User: The target is 7,8-dihydroneopterin aldolase from Armatimonadota: MAIVFVKGLRAFGRHGVTEQERVAGCDLVVDLELLTPDESASTDEIEHTADYGVAARIAQEVIEGTSAATVEWLAGEIGRRVLSQMPQVQQATVSVAKPTPPLPYDLDCVGATVRTAR

The starting design is a 74-residue minibinder: GLELDLDFSGITDPAGIGQVFLNHVDELIARAESADEIIEAFADIVRAHGFETEGNPYFDAAVATIRRRWRKAQ

Where does it sit?

Expert: The binder's opening loop and helices 1 and 3 face two stretches of the target: a short helix around Gln20 to Ala24, and a proline-rich loop from Pro99 to Asp108. All structures and binding outcomes here are computed, not measured. Each design is made from, and compared with, the best so far, called the template.

User: Could you say whether I11N is a favourable change for binding the target?

Expert: No, it is predicted to be unfavourable. In the binder's opening loop, Ile11 rests against target Val23 and Ala24. Asn11 instead hydrogen-bonds to the backbone of target Gln20, while binder Thr12 and Asp13 lose hold of that residue. A polar side chain probably suits this hydrophobic patch poorly.

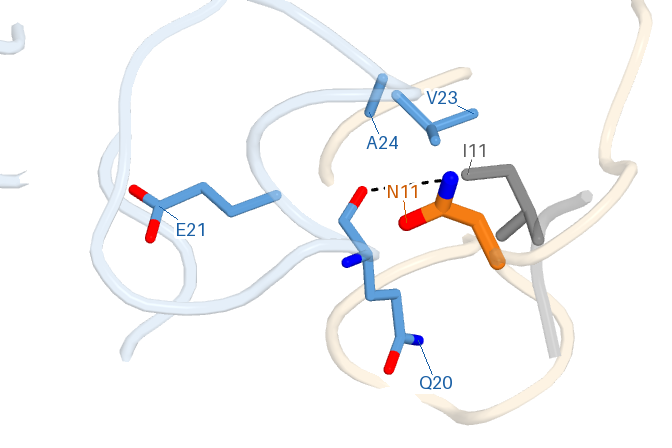
I11N beside target Gln20, Val23 and Ala24, with the old side chain gray, the new one orange and target residues blue. Here and below, any dashes link polar atoms that lie close in one sampled model; the text counts only contacts that most of the models share.

User: Does Q19W improve binding to the target?

Expert: No, modelled binding gets worse. Gln19, in helix 1, hydrogen-bonds to the backbone of target Glu21 and Gly25. Tryptophan adds contact with target Pro101 but forfeits those bonds, and binder Pro57 leaves target Pro104. Extra bulk seems a poor substitute for the amide.

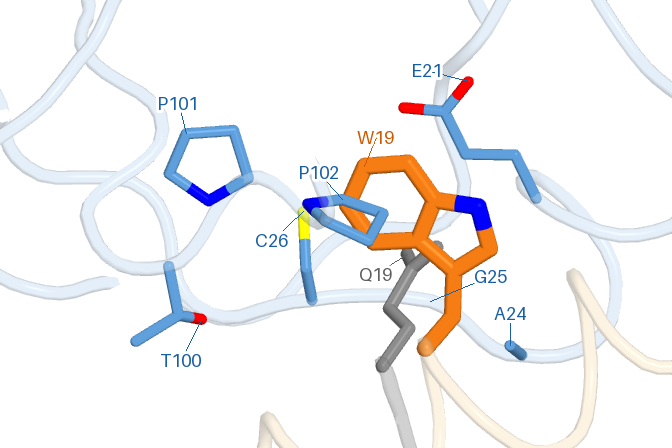
Q19W among target Glu21, Ala24, Gly25, Pro101 and Pro102.

User: If we make L22Y+D26N, do we lose affinity?

Expert: Yes, predicted affinity falls sharply. In helix 1, Leu22 lies against target Thr100, and Asp26 only grazes target Arg10. The mutant cannot be placed reliably, so its contacts are unknown. Crowding by tyrosine or the lost negative charge could be responsible.

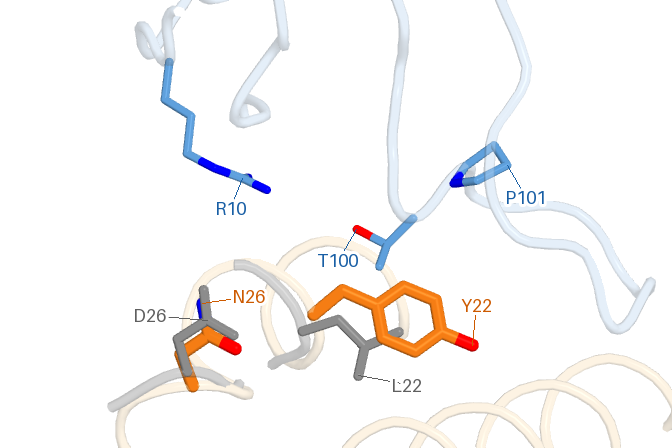
L22Y+D26N with target Arg10, Thr100 and Pro101.

User: So if I introduce G16F, does binding go down?

Expert: No, it is predicted to go up. Gly16, in helix 1, hardly reaches target Ala24, whereas phenylalanine meets target Gln20, Glu21 and Pro102. The ring probably fills empty space between the two target stretches, outweighing lost hydrogen bonds from binder Gly10 and Gln19. This design becomes the template.

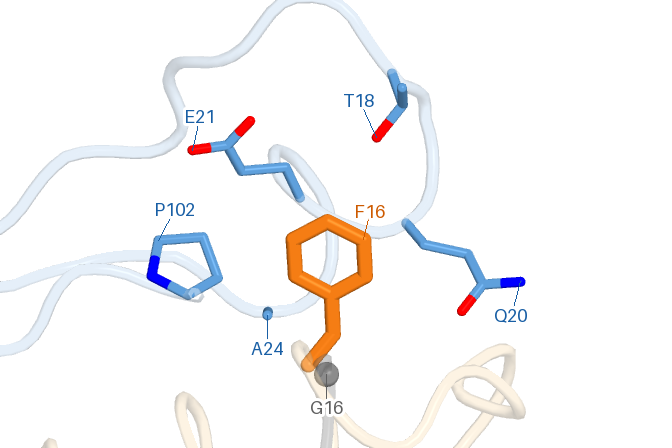
G16F with target Thr18, Gln20, Glu21, Ala24 and Pro102.

User: Is binding to the target preserved in the N23S variant?

Expert: No, computed binding is greatly reduced. Asn23, in helix 1, hydrogen-bonds to the backbone of target Ala24 and Gly25 and touches target Phe12. Serine only skims target Phe12 and Asp27. Though polar, it is probably too short to reach those backbone groups.

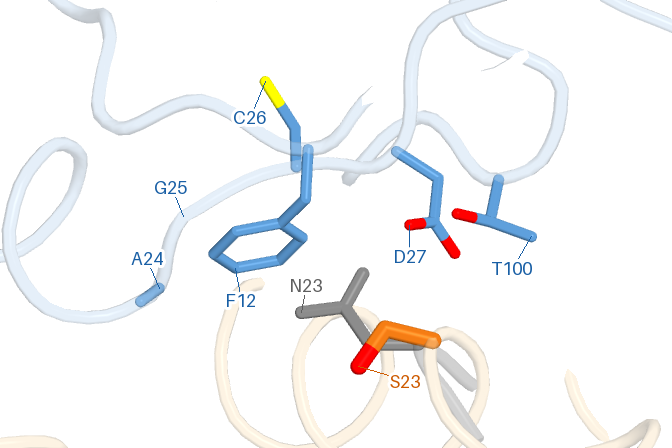
N23S near target Phe12, Ala24, Gly25 and Asp27.

User: Briefly: D13E+V20F and binding?

Expert: The pair improves it in the prediction. Glu13, in the opening loop, keeps the backbone hydrogen bond to target Gln20 and now also leans on it. Phe20, in helix 1, covers target Ala24 as valine does, perhaps more fully. Binder Gln19 regains its bond to target Glu21. Neither mutation can be credited alone, and both join the template.

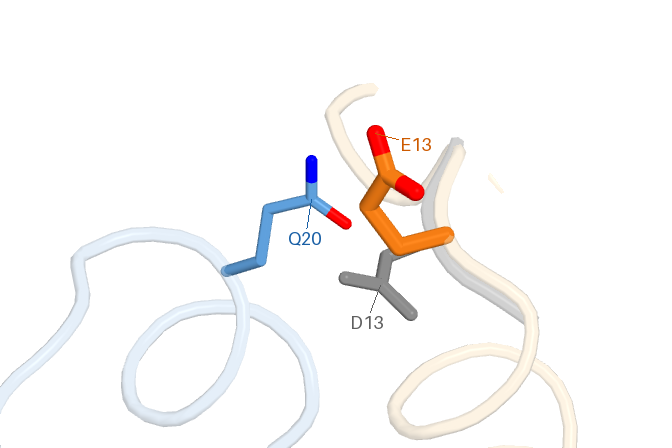
D13E beside target Gln20.

User: Could you say whether P57A+Y58I is a favourable change?

Expert: No, it is expected to be unfavourable. In helix 3, Pro57 sits against target Pro104, which alanine scarcely reaches. Ile58 keeps tyrosine's contacts with target Leu103 and Pro104. The smaller side chains may cover this hydrophobic stretch less well, though their effects cannot be separated.

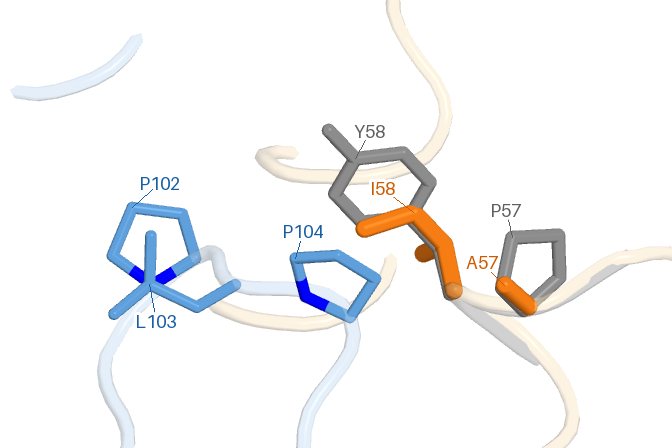
P57A+Y58I with target Pro102, Leu103 and Pro104.

User: Does F16G+F20V improve binding to the target?

Expert: No, it makes predicted binding much worse. Both helix 1 positions revert to their starting residues. Val20 still touches target Ala24, but Gly16 gives up the ring's contacts with target Gln20, Glu21 and Pro102. That fits the earlier gain from G16F, although position 20 may contribute too.

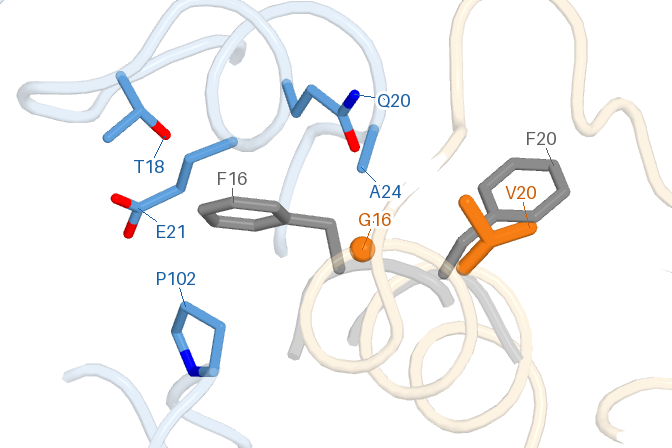
F16G+F20V with target Gln20, Glu21, Ala24 and Pro102.

User: If we make N23F, do we lose affinity?

Expert: Yes, modelled affinity falls steeply. Phenylalanine reaches target Phe12 and Asp27 but cannot replace asparagine's hydrogen bonds to the backbone of target Ala24 and Gly25. Binder Gln19 also loses its bond to target Glu21. Taken with serine, this suggests position 23 needs both polarity and suitable reach.

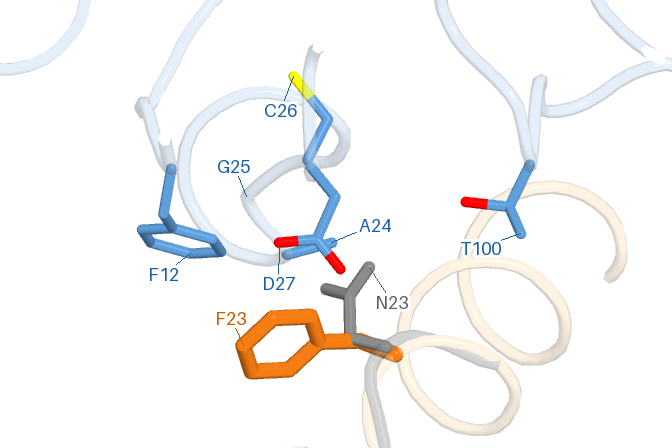
N23F near target Phe12, Ala24, Gly25 and Asp27.

User: So if I introduce T12V+R68S, does binding go down?

Expert: Yes, it is predicted to drop. Val12, in the opening loop, keeps the backbone hydrogen bond to target Gln20 but lacks threonine's bonding hydroxyl. In helix 3, Arg68 forms salt bridges with target Asp106 and Asp108 and bonds to the backbone of target Leu107, while serine makes no lasting contact. Either loss could matter.

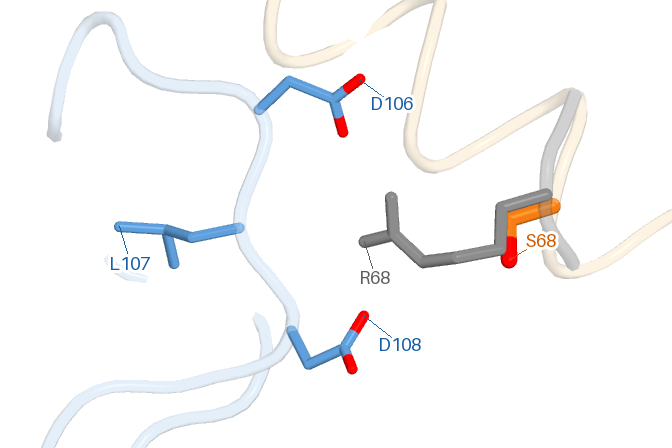
R68S with target Asp106, Leu107 and Asp108.

User: Is binding preserved in the A35V variant?

Expert: Yes, essentially preserved in the prediction. Position 35 is in helix 2, where neither alanine nor valine engages the target. The template stays as it is.

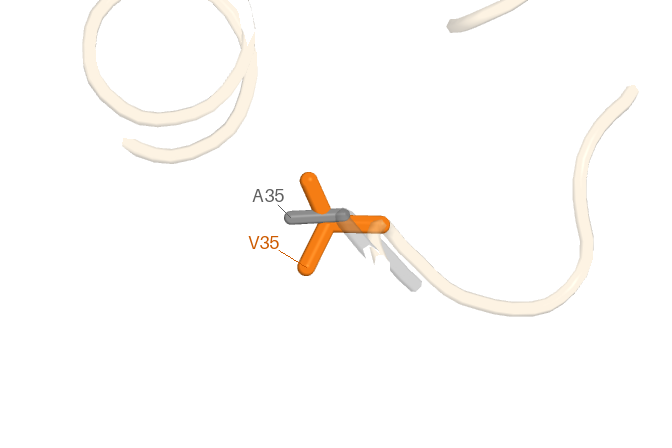
A35V, with no target residue close enough to draw.

User: Briefly: V25A and binding?

Expert: No real effect is predicted. Although position 25 belongs to helix 1, neither valine nor alanine keeps contact with the target there. The template retains valine.

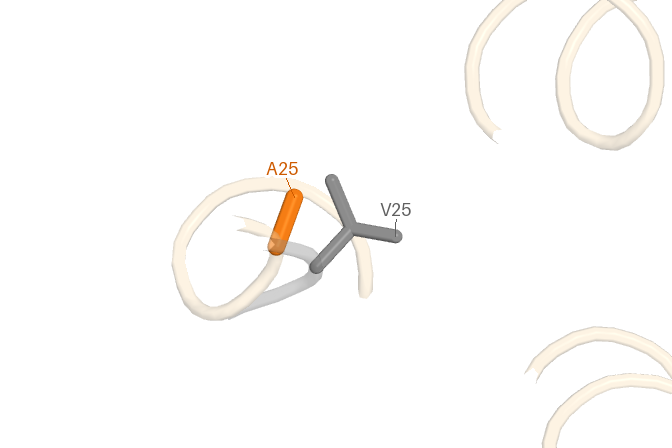
V25A, with no target residue near enough to show.

User: Could you say whether G18Q is a favourable change?

Expert: Yes, it is computed to be favourable. Gly18, in helix 1, makes no stable contact, but glutamine hydrogen-bonds to the backbone of target Pro101 and Leu103. Binder Asn23 also gains a bond to target Thr100, and binder Thr65 to target Asp106. The long amide seems well suited to this loop's exposed backbone. This design is the new template.

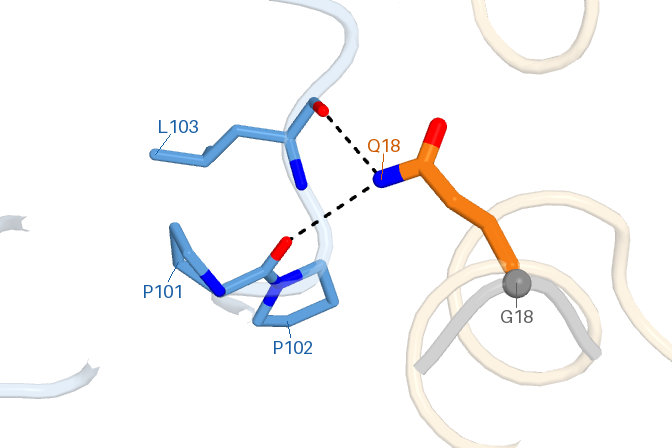
G18Q with target Pro101, Pro102 and Leu103.

User: Does I11V+L22I improve binding to the target?

Expert: No, expected binding is far worse. Val11 keeps target Ala24 but loses Val23, while Ile22 still meets target Thr100. Hydrogen bonds also vanish from binder Gln19, Thr65 and Arg69 to target Glu21, Asp106 and Pro99, respectively. These conservative swaps may shift how the binder sits, but neither can be singled out.

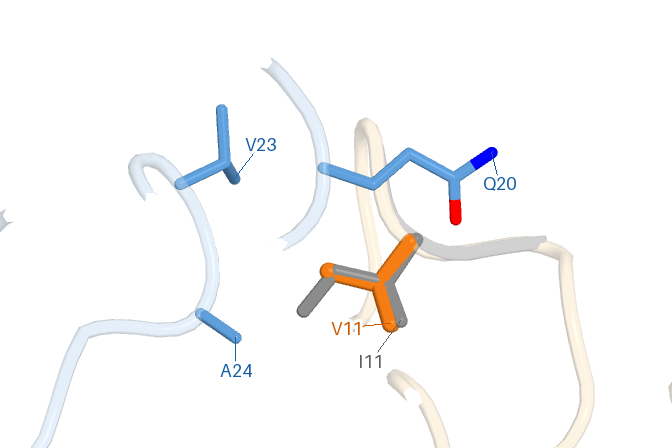
I11V with target Gln20, Val23 and Ala24.

User: If we make A15W, do we lose affinity?

Expert: Yes, predicted affinity falls a long way. Tryptophan touches target Pro102, as Ala15 does from helix 1. However, binder Gln18 and Gln19 lose their bonds to target Pro101 and Glu21, and binder Ile11 leaves target Val23. The large ring probably pushes its neighbours out of position.

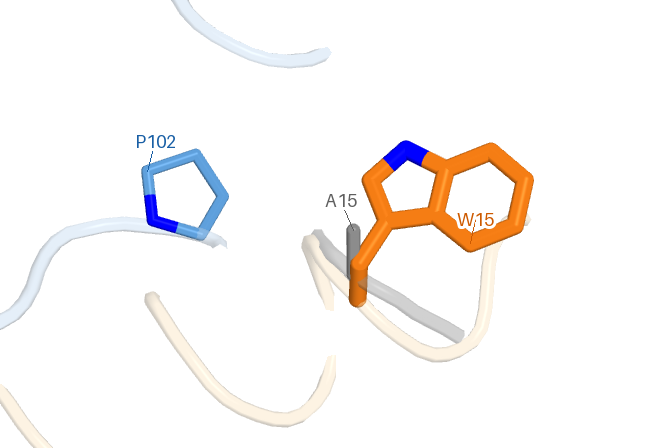
A15W beside target Pro102.

User: So if I introduce F20Y+Y58D, does binding go down?

Expert: Yes, modelled binding drops. Tyr20 keeps phenylalanine's contact with target Ala24, but Asp58 only brushes target Leu103 and Pro104, where Tyr58 sits snugly. A short, charged side chain plausibly suits that hydrophobic surface badly, though this pair alone cannot settle the cause.

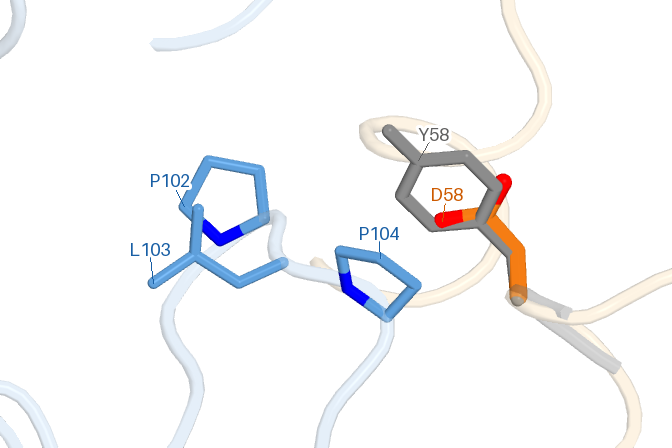
Y58D with target Pro102, Leu103 and Pro104.

User: Is binding preserved in the variant with only F20Y?

Expert: Yes, it is predicted to be essentially preserved. Either ring lies against target Ala24, and the hydroxyl adds no contact. This points to Y58D as the cause of the previous drop. The template keeps Phe20.

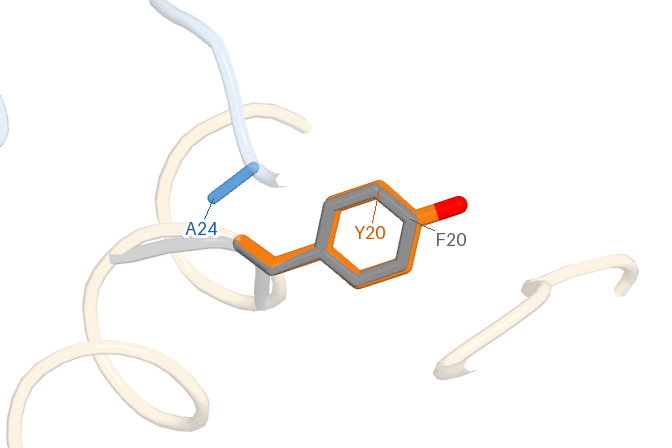
F20Y beside target Ala24.

User: Which design is best overall?

Expert: The one carrying D13E+G16F+G18Q+V20F, predicted to bind far better than the start, with a confidently modelled interface.

Its sequence is: GLELDLDFSGITEPAFIQQFFLNHVDELIARAESADEIIEAFADIVRAHGFETEGNPYFDAAVATIRRRWRKAQ

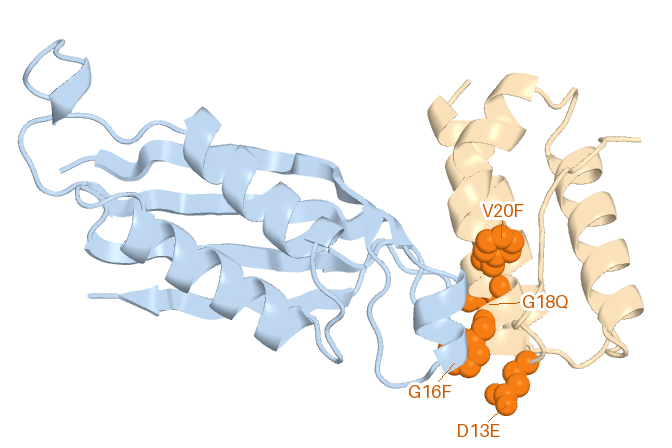
The final complex, with the target pale blue, the binder pale orange and the side chains that differ from the start as orange spheres.

User: What does this target want from a binder?

Expert: The predictions favour amides that reach the target's backbone: binder Gln18 for the proline-rich loop, and Gln19 and Asn23 for the stretch around target Gly25. They also favour hydrophobic cover, with binder Phe16 between target Glu21 and Pro102, Ile11 over target Val23 and Ala24, and Tyr58 on target Leu103 and Pro104. Binder position 20 accepts phenylalanine or tyrosine.

Evidence from paired mutations is less certain, but supports keeping binder Thr12 and Glu13 by target Gln20, Leu22 by target Thr100, Pro57 by target Pro104, and a positive Arg68 by target Asp106 and Asp108.

The changes to avoid, by these predictions, are tryptophan at binder position 15 or 19, serine or phenylalanine at 23, asparagine at 11 and aspartate at 58.